The target was a bacterial cupin type-2 domain-containing protein, possibly a single domain of it: MEPFIVTLEPATVKASKTSVHDGEEFIFVLEGEMEVILGNHTDVLYPGDSIYYDSNIPHRVQCHQDKMTRILAVLYTSNI

The starting binder was a nanobody (VHH), numbered here sequentially along its chain: EVQLVESGGGLVQAGGSLRLSCVASGIILKNSVLAWYRQPPGNERDWVATIVKDEPFYADSVKGRFTVSRDNAKNTLYLQMNSLEPEDTATYYCWDLNNDIWGQGTLVTVSS

Here is the predicted structure of the unmutated complex.
């Protein structure tokens, strides 16, 4: 398992899609503001906030209010 | 055994400086994402800074005053704290995200 940085930009918000898959995800906000949609719940995370969830829950992440956002992501799968 | 040990805390007057160290044993920090957190007395643990490879990120409350860095040869994470304010009083913890290991903390007290 290796952490990686993802950049979320306003241009990608319309193209973002709800994901469902096996495993778990950890996300830590480094810069900007991240909107996370988990099932029917929507939350906004700020730098220093993190979230950990079961990827079987329908989920989508995107920048909030057109702010370029950088996050640290770790993906866990049931496979090695 | 894997361990993170913080040091460098102490009592300092407002406007002063301290440098915190976090020394790892049993693991190599070079490839880890490392962070500093702090817990003010009676409050929850707050994020201070994270370093990803060599790129630092800071909470707004410490930008311009604190600098996070690492010395891979010494297997050590640093936090240089300048222009300290009484609101910086807290126990400071280092965290290795890759190994999910916390240090035991070092107390910083900033007097007015």
């Amino acid at each position: 398992m290796e952490p990686f940085i993802v950049t979320l930009e306003p241009a990608t918000v319309k193209a973002s899609k709800t994901s469902v898959h096996d495993g778990e995800e950890f996300i830590f906000v480094l810069e900007g503001e991240m909107e996370v949609i988990l099932g029917n719940h929507t939350d906004v995370l700020y730098p220093g906030d993190s979230i950990y969830y079961d990827s079987n829950i329908p989920h989508r992440v995107q920048c909030h209010q057109d702010k370029m956002t950088r996050i640290l992501a770790v993906l866990y799968t049931s496979n090695i | 055994e894997v361990q993170l040990v913080e040091s460098g805390g102490g009592l300092v007057q407002a406007g002063g400086s301290l440098r915190l160290s976090c020394v790892a044993s049993g693991i190599i920090l070079k490839n880890s994402v490392l962070a500093w957190y702090r817990q003010p007395p009676g409050n929850e643990r707050d994020w201070v800074a994270t370093i990803v490879k060599d790129e630092p990120f800071y909470a707004d409350s410490v930008k311009g005053r604190f600098t996070v860095s690492r010395d891979n040869a010494k297997n050590t994470l640093y936090l240089q704290m300048n222009s300290l304010e009484p609101e910086d009083t807290a126990t400071y913890y280092c965290w290795d995200l890759n190994n999910d290991i916390w240090g035991q903390g070092t107390l910083v007290t900033v007097s007015s």

None of the binders was made or assayed, and all structures and binding effects are computed predictions.

Carrying V33I, V52Y and F57I, the first candidate was predicted to bind more weakly than the template, meaning the best design so far, here the starting nanobody. In the template, V33 of CDR1 lay against target P3 and L72. In CDR2, V52 touched target I5, and F57 covered target I5, L30 and E31. The candidate could not be placed reliably on the target, so its new contacts were unknown and no single mutation could be blamed.

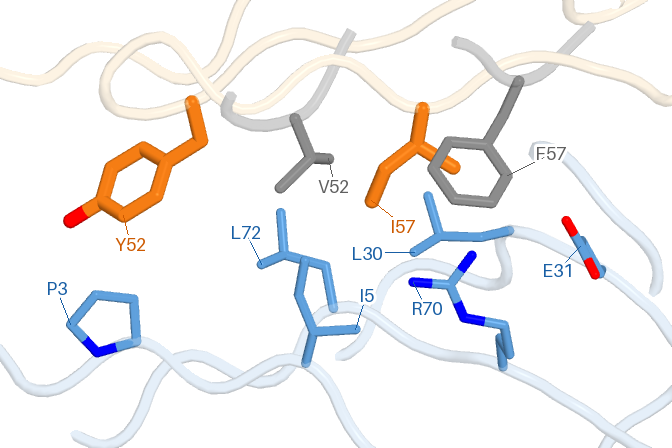
Binder mutations F57I and V52Y near target P3, I5, L30, E31 and L72, with old side chains in gray, new ones in orange and target residues in blue. Each close-up shows one of several predicted models, with close polar atoms joined by dashes; only those that persist from model to model count as bonds in the text.

The V33I, T50A and E55R form of the binder was modelled as gripping the target less tightly than the template. Binder T50, in CDR2, had rested on target L30, while nearby E55 formed a salt bridge with target R70. Arginine at 55 would face a like charge and alanine at 50 would offer less surface. Either may have mattered, but no dependable model of the complex emerged.

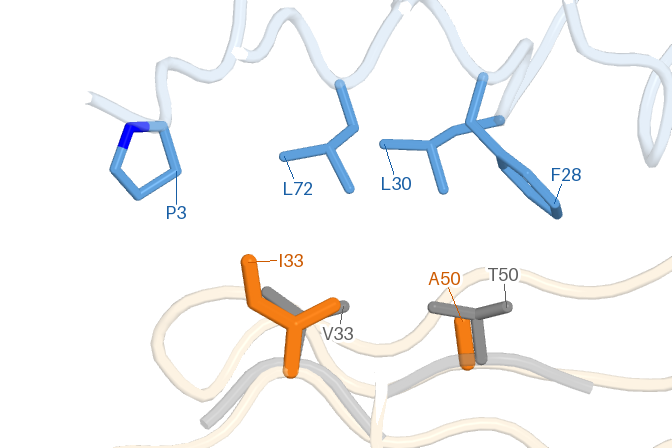
Binder mutations V33I and T50A with target P3, F28, L30 and L72.

T50K with N98M was expected to make the binder looser than the template. N98, in CDR3, had touched target P3. The binding mode became uncertain. One plausible cost was placing a charged lysine against the hydrophobic target L30, although its effect was not separated from that of the methionine.

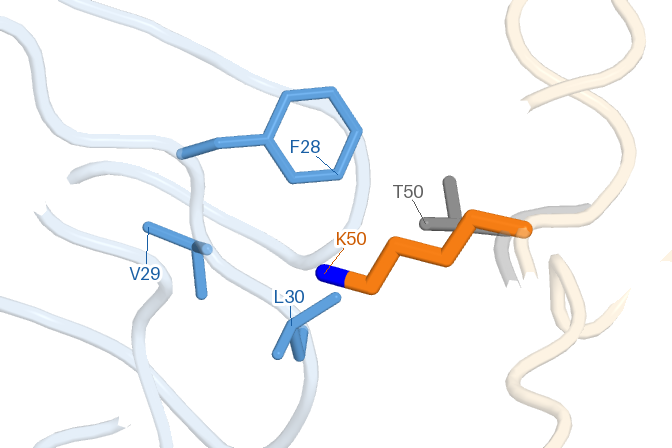
Binder mutation T50K, overlaid on the template's pose, with target F28, V29 and L30.

With V52S, L97W and N98L, the candidate was a weaker binder than the template in the prediction. Binder L97, in CDR3, had lain against target P3 and F26. Serine may have given up the nonpolar contact of V52 with target I5, and tryptophan may have crowded the CDR3 site, but the model was too uncertain to show either.

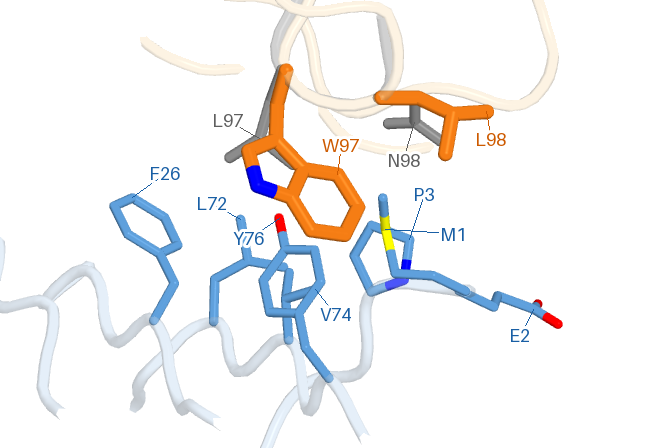
Binder mutations L97W and N98L, overlaid on the template's pose, with target P3, F26, L72, V74 and Y76.

The V33W, T50N and F57L form had a looser computed grip than the template, and no well-defined position on the target. It put a much larger side chain where V33 met target P3 and L72, a polar amide beside target L30, and a smaller side chain in place of the F57 ring. Any of these could have disturbed the fit.

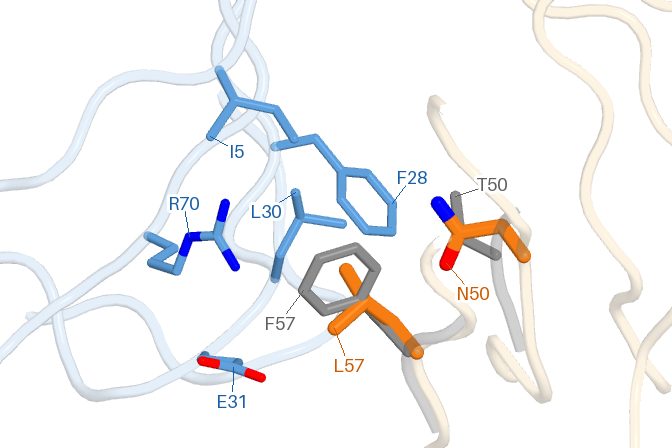
Binder mutations F57L and T50N, overlaid on the template's pose, with target I5, F28, L30, E31 and R70.

Combining T50V, F57L and N98D was predicted to loosen binding relative to the template. Valine kept the shape of the threonine beside target L30, whereas leucine removed the ring spanning target I5, L30 and E31, and aspartate brought a charge to target P3. Without a reliable pose, the contributions remained unresolved.

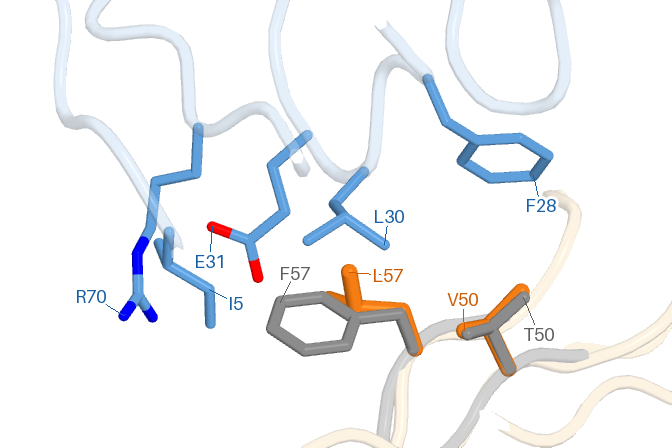
Binder mutations F57L and T50V, overlaid on the template's pose, with target I5, F28, L30, E31 and R70.

Carrying V33L and F57Y, the binder was expected to be weaker than the template. Both changes were conservative, yet the complex could not be modelled with confidence. The sites that V33 filled at target P3 and L72 and that F57 filled at target I5, L30 and E31 may be sensitive to shape, though the contacts offered no specific explanation.

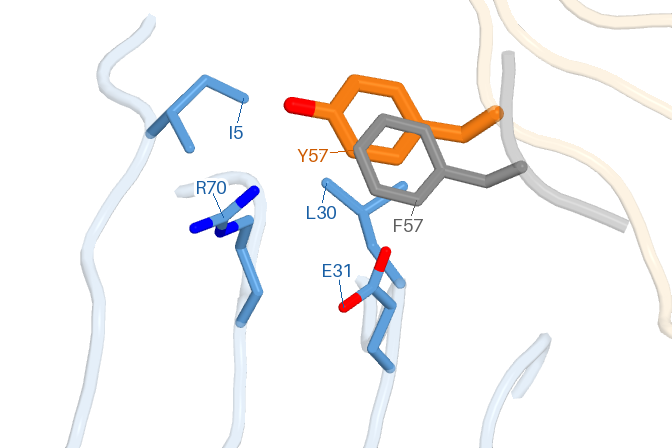
Binder mutation F57Y with target I5, L30, E31 and R70.

The T50V, E55V and F57D form was predicted to hold the target less tightly than the template. Valine at 55 could not keep the salt bridge to target R70, and aspartate at 57 would set a negative charge beside target E31 and the hydrophobic I5 and L30. These were plausible penalties, but the candidate's placement was too doubtful to confirm them.

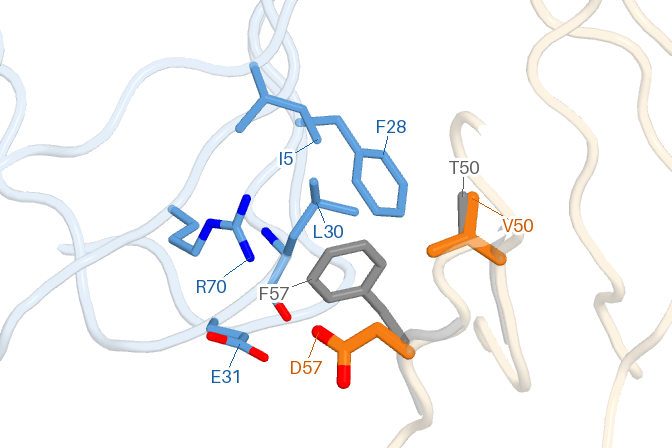
Binder mutations F57D and T50V, overlaid on the template's pose, with target I5, F28, L30, E31 and R70.

V52I, F57G and N98Q together made the modelled binding looser than the template's, and no trustworthy pose was obtained. The changes facing target I5 and P3, at binder positions 52 and 98, each added only one carbon. Glycine removed the entire F57 side chain, which made it the likeliest cause, though an unproven one.

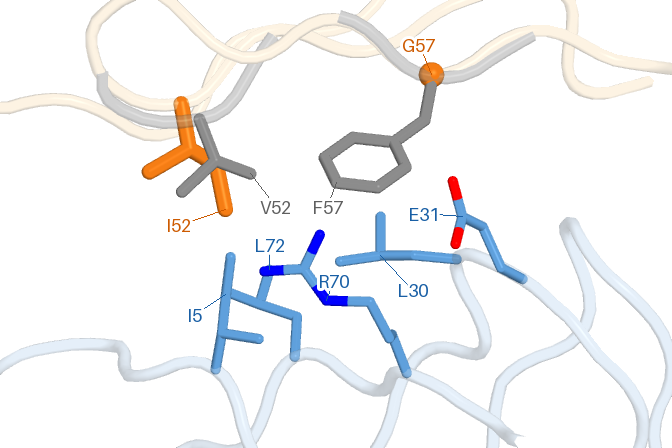
Binder mutations V52I and F57G, overlaid on the template's pose, with target I5, L30, E31, R70 and L72.

Carrying V52Y, W95V and N98I, the candidate was predicted to be a far stronger binder and became the template. Where valine had touched only target I5, Y52 lay against P3, I5 and L72 and hydrogen-bonded to the backbone of P3. I98 kept the contact with target P3 and added F26. In CDR3, W95 had only grazed target F26, and V95 made no lasting contact. Binder K53 also gained a salt bridge to target E2, and L97 shifted from target P3 to F28 while keeping F26.

Tyrosine seemed suited to this site because its ring can cover nonpolar side chains while its hydroxyl reaches a backbone group. However, V52Y had also been present in the first candidate, so its value apparently depended on the accompanying residues, and this result alone could not divide the credit.

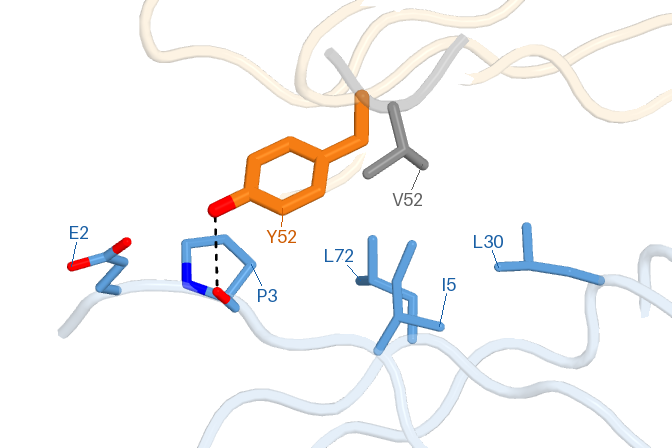
Binder mutation V52Y with target E2, P3, I5, L30 and L72.

The T50A and Y52Q form was computed to grip the target far less tightly than the new template. Glutamine can form hydrogen bonds but lacks the ring that had covered target P3, I5 and L72, and alanine would reach less far toward target L30. Lost packing was a reasonable inference, although the candidate had no settled binding mode.

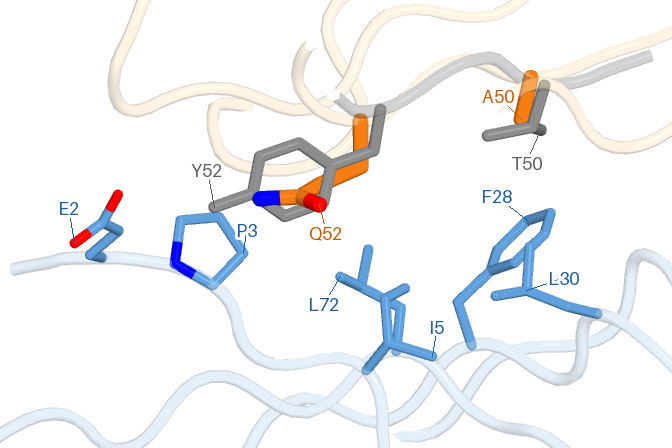
Binder mutations Y52Q and T50A with target P3, I5, F28, L30 and L72.

K53D alone was predicted to make the binder far looser than the template. The CDR2 lysine had paired with target E2, and after the charge reversal the complex was no longer reliably modelled. The result suggested that an acid is poorly tolerated opposite this glutamate, but did not distinguish repulsion from the simple loss of the salt bridge.

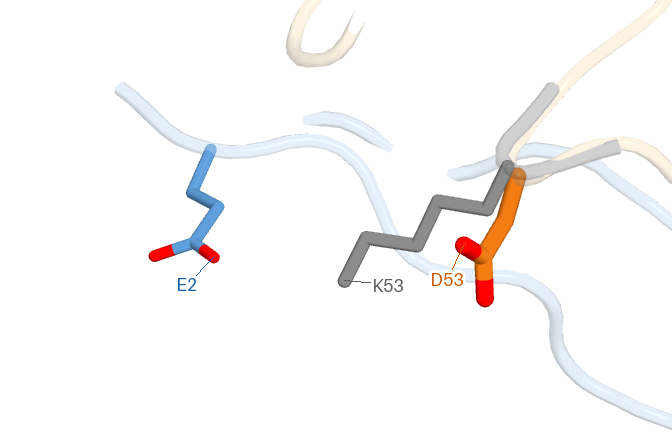
Binder mutation K53D with target E2.

With I98Y as its only mutation, the candidate was expected to bind far more weakly than the template. I98 had fitted against target P3 and F26, whereas the tyrosine variant could not be positioned with any certainty. The longer ring and its polar hydroxyl probably did not fit a space that accommodated a compact aliphatic side chain.

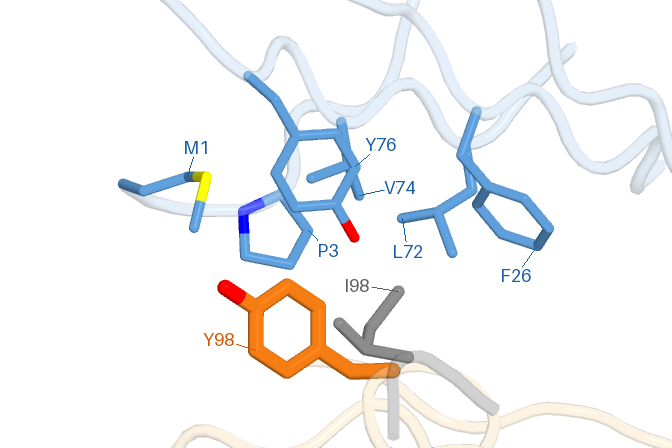
Binder mutation I98Y with target P3, F26, L72, V74 and Y76.

The T50L form gripped the target more tightly in the prediction and replaced the template. Threonine had contacted only target L30, whereas leucine reached both F28 and L30, two hydrophobic strand residues. Its greater length and wholly nonpolar surface probably explained the gain. Alanine, valine, asparagine and lysine lack one or both properties, although each had been tried here only alongside other mutations.

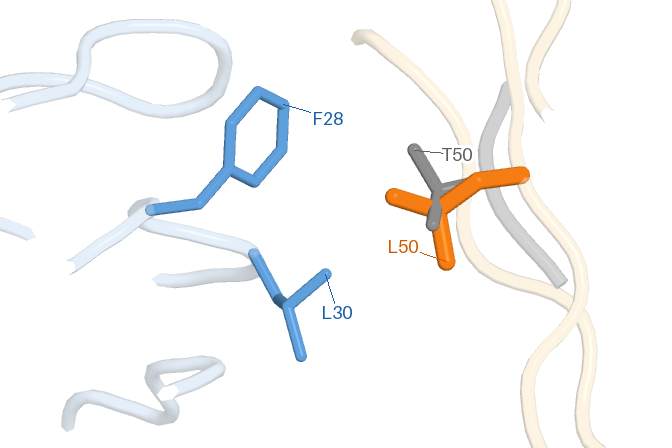
Binder mutation T50L with target F28 and L30.

The reversion Y52V was predicted to make the binder far looser than the template. Valine retained the contact with target I5 but lost those with P3 and L72, along with the hydrogen bond to the P3 backbone. This single change isolated Y52 as a major contributor in this background, presumably through packing and hydrogen bonding together.

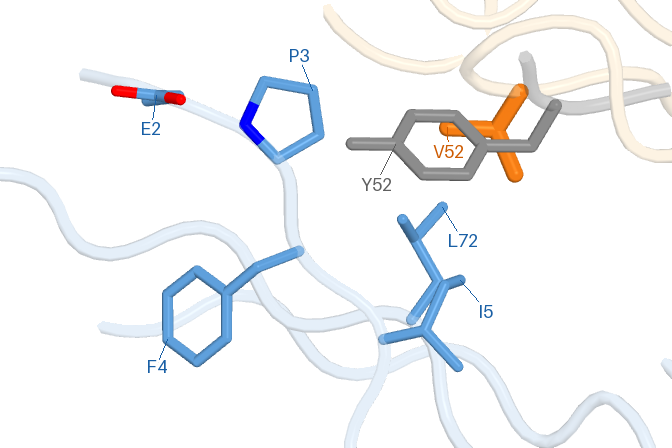
Binder mutation Y52V with target E2, P3, F4, I5 and L72.

Carrying L29V in CDR1 and P56T in CDR2, the candidate was modelled as a stronger binder and was adopted as the template. Neither position contacted the target consistently, before or after mutation. The one gain was that binder E55 now also lay against target I5. Replacing the adjacent proline may have let CDR2 settle differently, but the contacts did not establish this or show which mutation mattered.

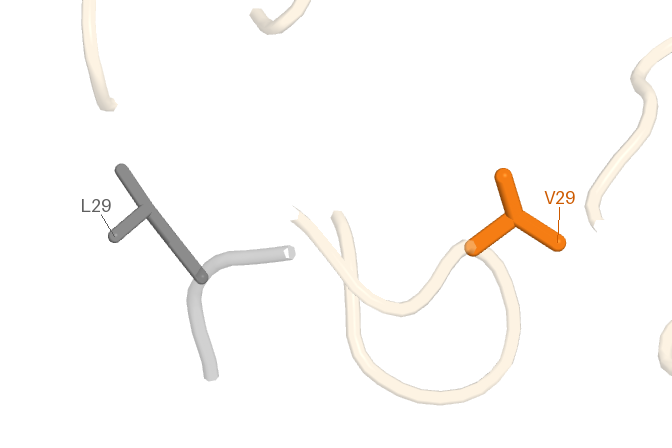
Binder mutation L29V, with the earlier binder overlaid on the candidate's pose and no target residue near enough to draw.

The V29K form was predicted to grip the target about as tightly as the template, which kept its valine. Neither side chain made a persistent contact with the target. Tolerance of a long, charged residue was consistent with binder position 29 lying outside the interface.

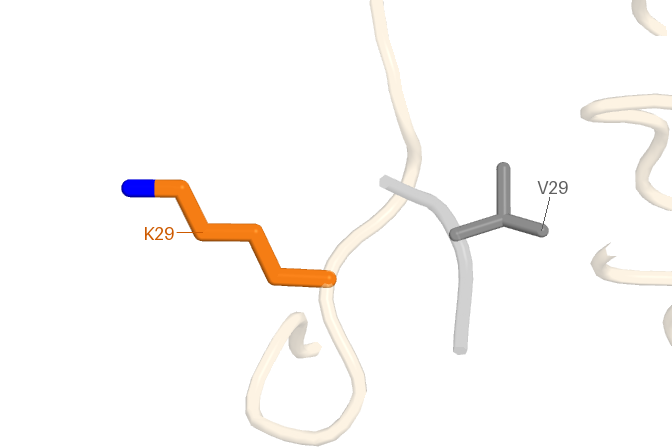
Binder mutation V29K, with the earlier binder overlaid on the candidate's pose and no target residue near enough to draw.

Y52G with F57L was expected to make the binder far looser than the template. The pair removed both aromatic rings from the CDR2 contact surface: Y52 from target P3, I5 and L72, and F57 from target I5, L30, E31 and, in this template, R70. No credible pose remained. Given the effect of Y52V, losing the tyrosine might have been sufficient, so the cost of F57L stayed unknown.

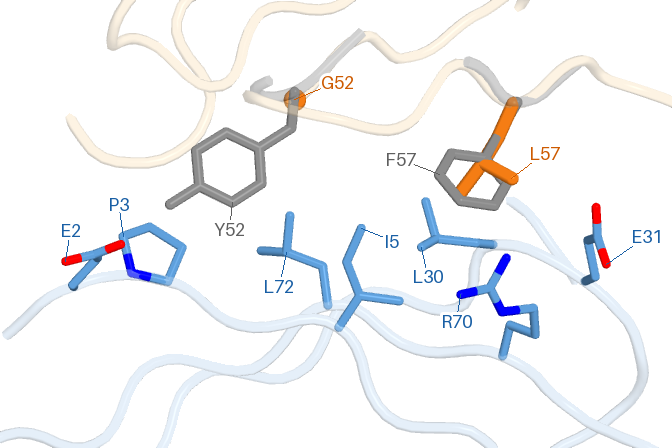
Binder mutations F57L and Y52G, overlaid on the template's pose, with target P3, I5, L30, E31, R70 and L72.

Carrying L50W, L97M and I98Y, the candidate was predicted to be far weaker than the template. Binder L50 had contacted target F28 and L30, L97 had contacted F26 and F28, and I98 now rested on F26 alone. The candidate's orientation was undetermined. Two large rings may have overfilled this patch, but I98Y had already been damaging by itself, so the other mutations could not be judged.

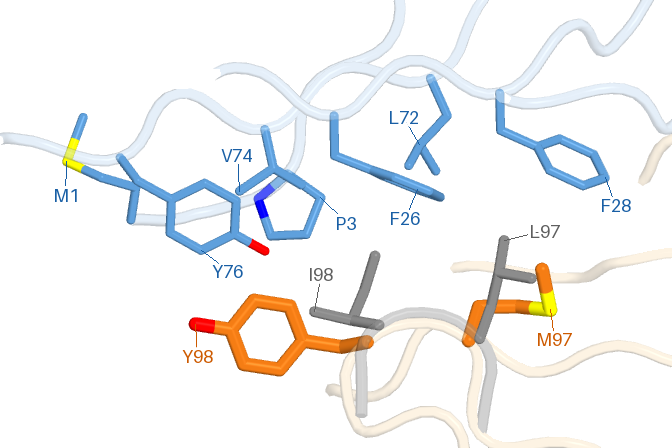
Binder mutations I98Y and L97M, overlaid on the template's pose, with target P3, F26, F28, L72 and V74.

The best design overall carried L29V, T50L, V52Y, P56T, W95V and N98I. It had a confidently modelled interface and was predicted to bind far more strongly than the starting nanobody: EVQLVESGGGLVQAGGSLRLSCVASGIIVKNSVLAWYRQPPGNERDWVALIYKDETFYADSVKGRFTVSRDNAKNTLYLQMNSLEPEDTATYYCVDLINDIWGQGTLVTVSS

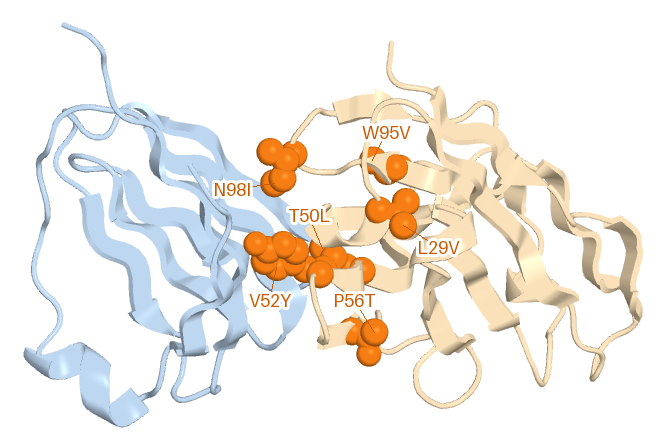
The final complex, with the target in pale blue, the binder in pale orange and side chains that differ from the start as orange spheres.

Overall, the predictions favored covering the target's hydrophobic strand residues with closely fitting side chains, supported by two salt bridges. The clearest preferences in the binder were for tyrosine at 52, which covered target P3, I5 and L72 and hydrogen-bonded to the P3 backbone, and leucine at 50, which spanned target F28 and L30. A compact aliphatic residue suited position 98, with I98 and L97 sharing target F26 and L97 also reaching F28. The charged pairs were binder K53 with target E2 and binder E55 with target R70.

The favored design also retained F57 against target I5, L30, E31 and R70, and V33 against target P3 and L72. Every candidate that altered V33, E55, F57 or L97 had weaker predicted binding, but none of these positions was changed alone. Framework W47, which lay on target F28, L30, P47 and G48, was never varied, and binder position 29 accepted valine or lysine about equally. The predictions argued most directly against a small residue at 52, an acid at 53 and tyrosine at 98, and more tentatively against charged or very bulky residues at 50 and replacement of the phenylalanine at 57.